# Reshaping a nanobody against a CheX-like protein

A helical glutamate lay in the binding site of the target, a chemotaxis phosphatase CheX-like domain-containing protein from Nautiliaceae. Around it gathered the CDR2 loop of the binder, a 120-residue nanobody.

Target sequence: MFNIIKEAVKNFMDSIEAKADECNEELGNGFVSKIAITGDENYDIYIIVPHEKLSYIANYYFGDDDYDTEDLTKEIANQIIGNAKIIAAEKNINFDISVPEFLGEFDKNIEYDDMLSFKFNGDKCFYILFKGK

Starting binder sequence: EVQLVESGGGLVQPGGSLRLSCTTSTSDFLIYMLGWYRQAPGKQRELVASITDLDLTKYADSMKGRFTISRDNARNTVFLEMNNLTTEDTAVYYCNAKAFGASSGPEDYWGQGTQVTVSS

Backbone model:
Amino acid sequence: MFNIIKEAVKNFMDSIEAKADECNEELGNGFVSKIAITGDENYDIYIIVPHEKLSYIANYYFGDDDYDTEDLTKEIANQIIGNAKIIAAEKNINFDISVPEFLGEFDKNIEYDDMLSFKFNGDKCFYILFKGK
Amino acid sequence: EVQLVESGGGLVQPGGSLRLSCTTSTSDFLIYMLGWYRQAPGKQRELVASITDLDLTKYADSMKGRFTISRDNARNTVFLEMNNLTTEDTAVYYCNAKAFGASSGPEDYWGQGTQVTVSS
């Protein structure tokens, strides 16, 4: 599952003409969306988008920075995990994904088993937290 | 591959309305954005409207209030409703999909286009 999400992250970054680098920074602040996956893999997945990167993504997708924070944060999460579903299916790993739930600001009390982090164009990392079910 | 087939173009009088349709076909791709673009003779292709997988819509400023993008997921179809048309809306209209595959990064896919002519 971990490598499948890494590949989906690369595809997402390519869609905004950015190169994803792994980030070794400690878990930081951002807007959080939750997606549940169920089937051959069973996780709650939390996608944390750094506040400072939303405008760049909005400008790339829409040509302006007029966006709703909740909607755009959920779109980013949906695109990453939706692509992960397609990648996984080619490897005979099948699961359903939920509609993203926007949780607002990152809460340090979110429980997780594993973490993936990445960044582009400087500092501020995205985080993907996995909680086994 | 993603395949796109447009329909609904034609000749209409100024002030008239048209509805364009684009049927998408894919089984191995995530389409994360669908859109309508147009190109008048001698001009560059320009965005008209786009819609994301979660129904977030955007319109070019000149189309706001006159054009509506929508979709029917059950039929894999995206629509462009065009109202109060003027001669300046005369163009070939193209459906666009932005999509990922399992082994390919993001790519743009285009239909063949449908002609819209607004003439008195």

All structures, and all judgments of whether a change strengthened, weakened or preserved binding, were computed rather than measured. Numbering runs sequentially along each chain and follows no antibody scheme.

That glutamate, target E75, initially met binder T52, L54 and L56. Nearby, binder D53 hydrogen-bonded to target N78, and binder K58 formed a salt bridge with target D64. In CDR1, L30 and Y32 shared target Q79, while F100 in CDR3 rested against target N11, S15 and N83. This design was the first lead, and each mutant was built on, and compared with, the current lead.

## F29I, L54N and K58N

Our model estimated that F29I, L54N and K58N together greatly diminished binding. Binder L54 had nestled among target K74, E75, N78 and P100, and binder K58 had paired with target D64. Asparagine offers neither leucine's hydrophobic surface nor lysine's charge, but the mutant could not be placed reliably, so the cause remained uncertain.

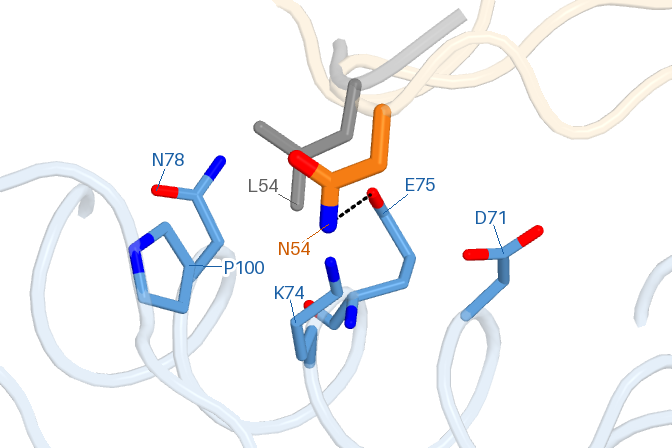
L54N beside target K74, E75, N78 and P100, with the old side chain gray, the new one orange and target residues blue. Only one of the repeated predictions is pictured each time, with dashes for its possible hydrogen bonds; only those that persist from model to model count as bonds in the text.

## Y32S, K58R and G101D

With Y32S, K58R and G101D, the binder was predicted to rank far below the current lead. Binder R58 preserved the bridge to target D64, and the backbone of binder D101 bonded to target N83. Serine 32 replaced the ring's contacts with target S15 and Q79 by a hydrogen bond to Q79, while binder L30 lost target Q79 and N83. New polar contacts apparently did not repay the lost packing.

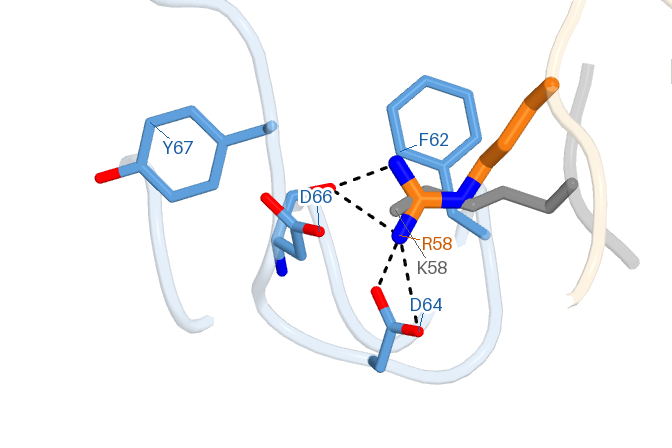
K58R with target F62, D64, D66 and Y67.

## L30I, L54Y and K58L

In this binder, L30I, L54Y and K58L sharply reduced predicted binding. No dependable complex emerged. Leucine at 58 could not have kept the salt bridge to target D64, and tyrosine may have been too bulky for the niche beside target P100, though neither explanation was tested alone.

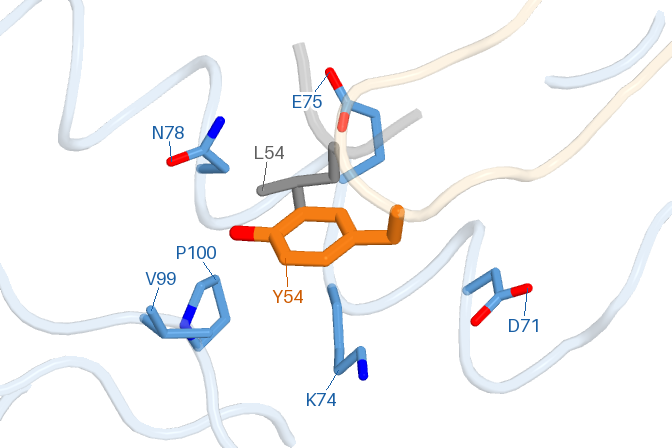
L54Y with target K74, E75, N78 and P100.

## L56I

The L56I mutant's modelled grip on the target was looser than before. Leucine had contacted target F62, D71 and E75, whereas isoleucine retained only D71. Binder L54 also lost its backbone hydrogen bond to target E75. Branching closer to the backbone may have fitted poorly in this version of CDR2, despite a new salt bridge from binder K58 to target D66.

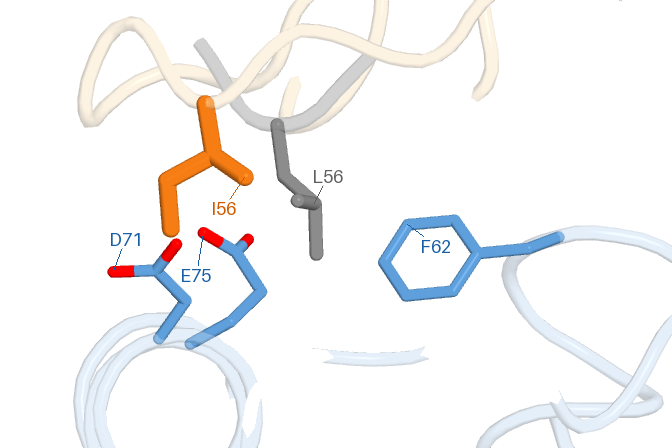
L56I with target F62, D71 and E75.

## Y32F

Mutant Y32F was predicted to be affinity-lowering. Without its hydroxyl, the ring stayed against target Q79 but left S15, and binder L30 lost target Q79 and N83. Since nothing else was changed, the hydroxyl probably helped seat the ring and its loop on this polar surface.

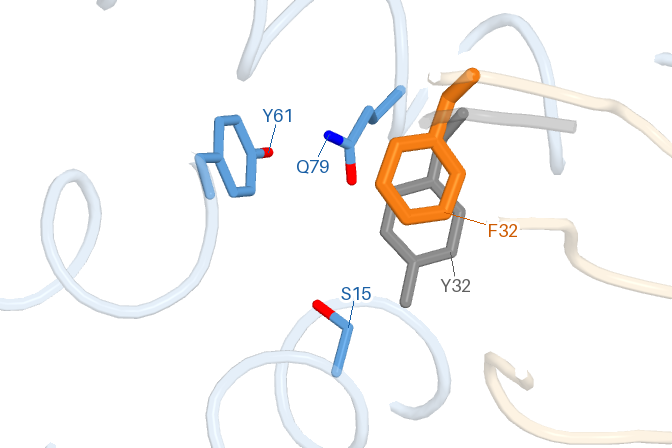
Y32F with target S15, Y61 and Q79.

## L30F, D53S and S104R

With L30F, D53S and S104R, affinity was estimated to be higher than that of the current lead. The binder shifted, laying F30 against target G82, K85 and I86. Binder S53 kept a hydrogen bond to target N78 and added bonding to E75, while binder R104 found no lasting partner.

A glycine leaves room on a helix for a ring, and removing aspartate near a glutamate should ease repulsion. Either could have contributed, and all three changes were carried forward.

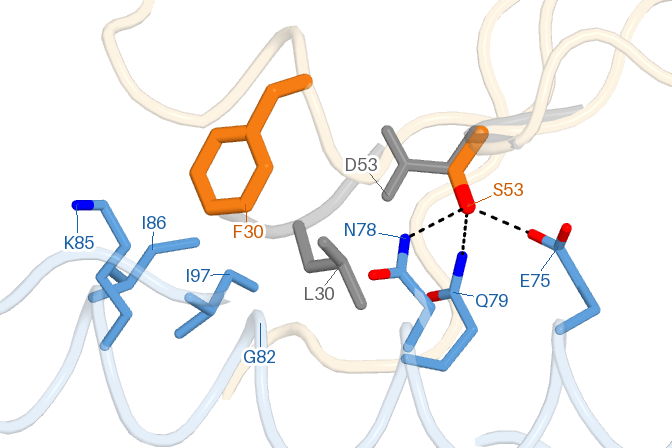
L30F and D53S with target E75, N78, G82, K85 and I86, the old binder overlaid on the new pose.

## D28H, S53K and S103D

Our model estimated that D28H, S53K and S103D weakened binding substantially. Binder H28 gained a hydrogen bond to target E90, but binder K53 only grazed target E75 and N78, where serine had bonded. The pose moved, and binder I31 lost its hold on target Q79, G82 and I86. Placing a positive charge near the glutamate had not produced a salt bridge, perhaps because lysine was too long.

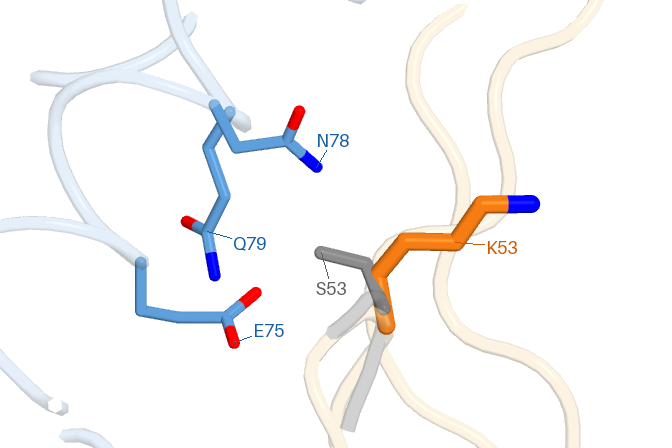
S53K with target E75, N78 and Q79.

## P106L

With P106L, the binder was expected to rank alongside the current lead. Proline and leucine both leaned on target S15, suggesting that either nonpolar side chain could supply this contact. The lead kept proline.

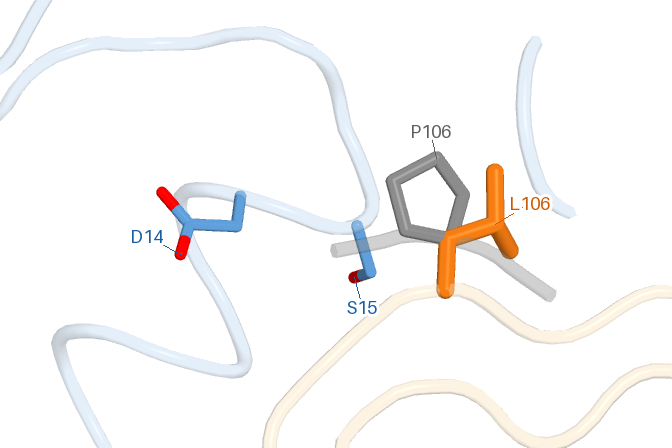
P106L with target D14 and S15.

## I31V, L54Y and G101L

In this binder, I31V, L54Y and G101L greatly reduced computed binding. In the lead, the backbones of these residues had bonded to target Q79, E75 and N83, respectively. The mutant had no trustworthy pose to compare. Crowding by tyrosine 54 was again plausible, but all three loops had changed at once.

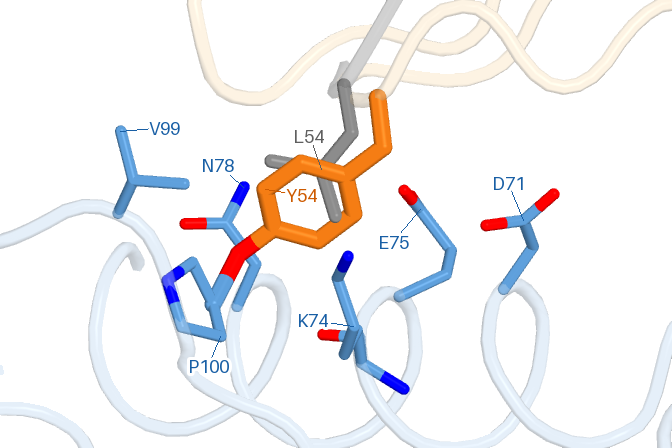
L54Y amid target D71, K74, E75, N78, V99 and P100.

## F29V

The F29V mutant's predicted grip was tighter than before. Phenylalanine had made no persistent target contact, and valine merely brushed target I86. However, the binder resettled, bringing its F30 onto target Q79 and its Y32 onto target S15 and Q79, while giving up some packing on target I86 and the bond from binder I31 to target Q79. The benefit therefore seemed indirect, arising from how CDR1 sat. F29V joined the lead.

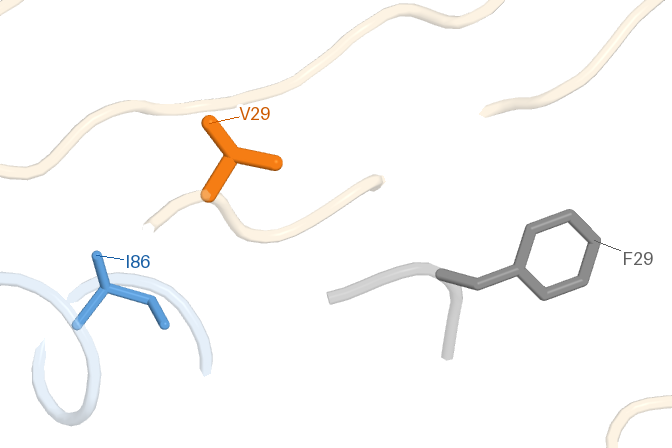
F29V near target I86, with the old binder superimposed on the new pose.

## S103R

Mutant S103R was classed by the model as affinity-preserving. Serine had scarcely reached target E90, whereas arginine lay against it and formed a salt bridge. Such pairs often gain little, because both charges must shed water and a flexible side chain must settle. The current lead stayed as it was.

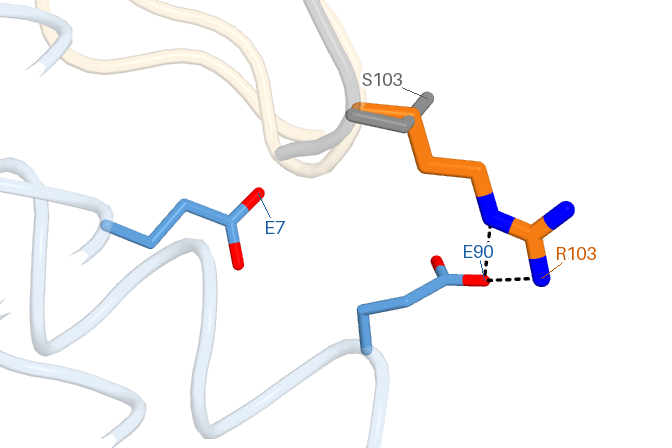
S103R with target E7 and E90.

## F30Y, Y32W and L54D

With F30Y, Y32W and L54D, affinity was estimated to be far below that of the current lead. The complex could not be modelled with confidence. Both rings adjoining target Q79 had grown, and an acid had replaced the leucine beside target E75, so crowding and charge repulsion were both possible causes.

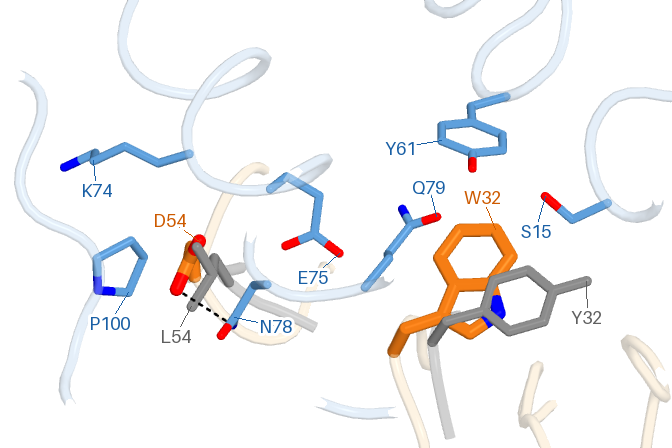
L54D and Y32W with target S15, Y61, K74, E75, N78 and Q79.

## T52W, L56I and S103R

Our model estimated that T52W, L56I and S103R together boosted binding. Binder W52 gave up threonine's hydrogen bond to target E75 and spread across target Y61 and F62, an aromatic patch suited to a broad ring. Binder I56 contacted target F62, D71 and E75, and binder R103 bridged to target E90.

Alone, S103R had been neutral and L56I had hurt an earlier lead. Tryptophan was never tested separately, however, so the gain belonged to the combination. All three changes were carried forward.

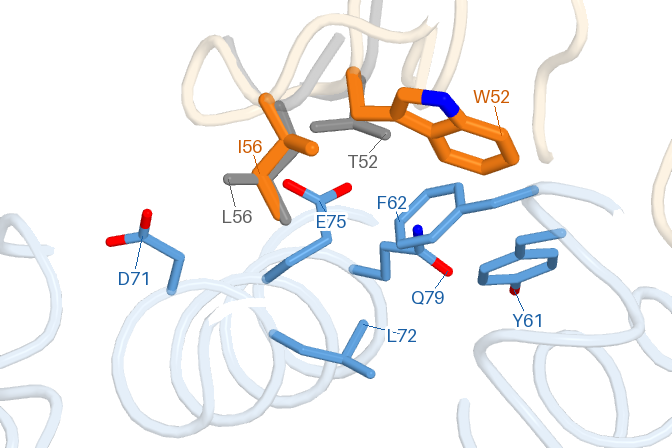
L56I and T52W with target Y61, F62, D71, L72 and E75.

## D28Y, W52R and F100I

With D28Y, W52R and F100I, the binder was predicted to fall far below the current lead. Binder R52 gained a salt bridge to target E75 and a hydrogen bond to Q79, while position 28 remained marginal. Binder F100 had spanned target N11, F12, S15, Q79 and N83, but isoleucine reached only N11 and N83. Losing the rings at 52 and 100 may have outweighed the polar gains.

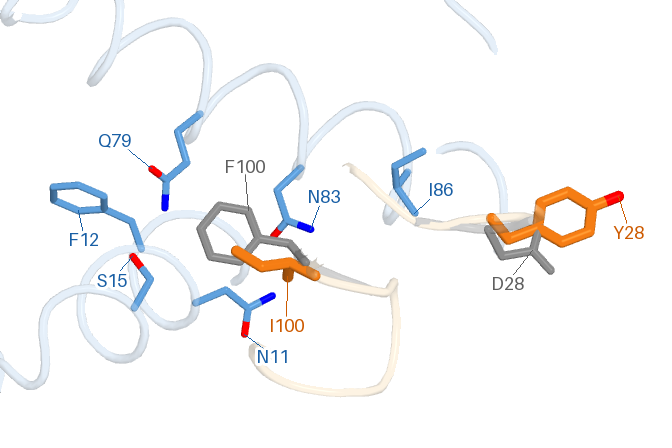
F100I and D28Y with target N11, F12, S15, Q79, N83 and I86.

## G101H, R104L and E107G

In this binder, G101H, R104L and E107G left predicted binding about the same. Histidine lost glycine's backbone bond to target N83, and positions 104 and 107 had little or no target contact before or after. These parts of CDR3 appeared tolerant, but the changes were not kept.

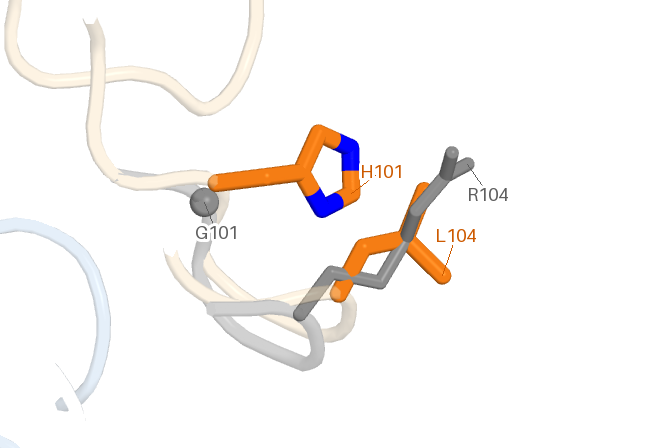
G101H and R104L, with no target residue near enough to be drawn.

## W52M, I56K and F100Q

With W52M, I56K and F100Q, the modelled grip was much looser than before. Binder M52 still reached target Y61 and F62, but binder K56 lost target F62. Binder Q100 hydrogen-bonded to target N11, Q79 and N83 while abandoning F12 and S15. Hydrogen bonds again seemed a poor exchange for broad nonpolar contact, although no single change could be blamed.

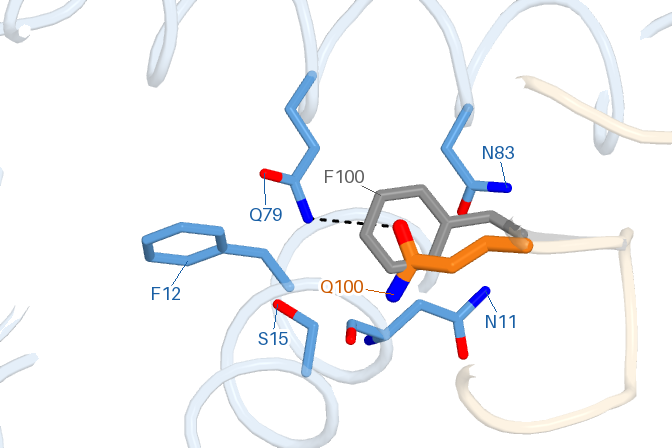
F100Q with target N11, F12, S15, Q79 and N83.

## F30W, L54G and A102S

The mutant carrying F30W, L54G and A102S was predicted to be strongly affinity-lowering. Binder G54 preserved the backbone bond to target E75 but had no side chain to fill leucine's niche, and binder S53 lost its bond to target N78. Binder W30 traded target N78 and Q79 for N83 and I97, while binder S102 bonded to target E90. The vacated surface around target N78 offered a plausible explanation.

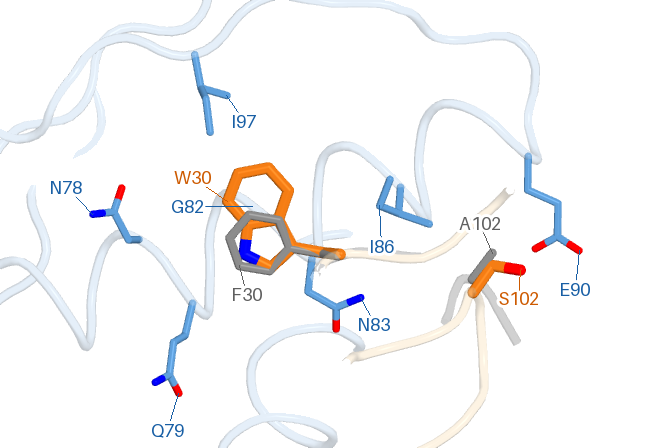
F30W and A102S with target N78, Q79, G82, N83, E90 and I97.

## Y32R, S53V and A102G

With Y32R, S53V and A102G, affinity was estimated to be lower than that of the current lead. Binder R32 hydrogen-bonded to target S15 and Q79, but valine could not reproduce serine's side-chain bonds to target E75 and N78. Binder G102 exchanged packing against target I86 and E90 for backbone bonds to N11 and N83. The missing ring, hydroxyl or methyl group could each have mattered.

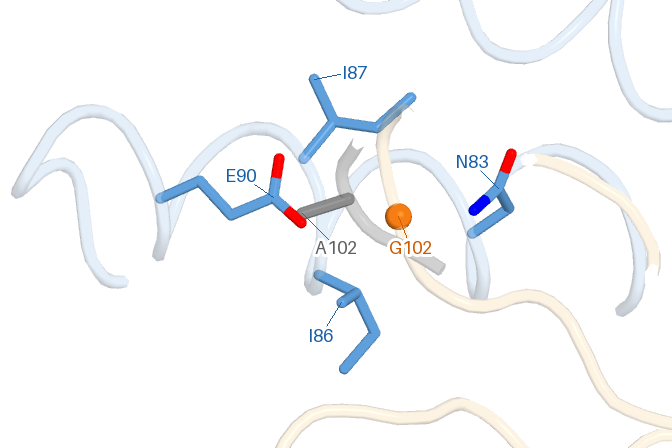
A102G with target N83, I86, I87 and E90.

## The final design

The best design was the lead that emerged from T52W, L56I and S103R, and it also carried F29V, L30F, D53S and S104R. It was predicted to bind far better than the start, with a confidently modelled interface.

Final binder sequence: EVQLVESGGGLVQPGGSLRLSCTTSTSDVFIYMLGWYRQAPGKQRELVASIWSLDITKYADSMKGRFTISRDNARNTVFLEMNNLTTEDTAVYYCNAKAFGARRGPEDYWGQGTQVTVSS

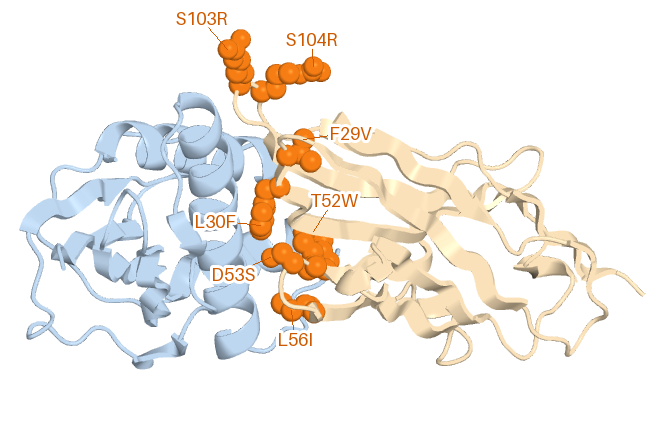
The whole final complex, with the target pale blue, the binder pale orange and side chains that differ from the start as orange spheres.

## What this target wanted from a binder

The predictions favored a CDR2 that combined nonpolar packing with well-placed polar groups. Binder W52 and I56 covered the patch around target F62, binder L54 filled the niche beside target P100, and the small hydroxyl side chain of binder S53 bonded to target E75 and N78. Binder K58 supplied a positive charge for target D64.

In the other loops, they favored aromatic side chains: binder F30 over target G82, binder Y32 against target Q79, and binder F100 reaching from target F12 to N83. Valine was preferred to phenylalanine at binder position 29. Binder A102 provided a compact contact with target I86 and E90, while positions 103, 104, 106 and 107 appeared more forgiving.

The predictions argued against removing the hydroxyl of binder Y32, placing lysine or valine at 53, or replacing binder L54, K58 or F100. Every mutant altered at those last three positions fared far worse, though each carried other changes too. Overall, they favored preserving close packing over trading it for extra hydrogen bonds or salt bridges.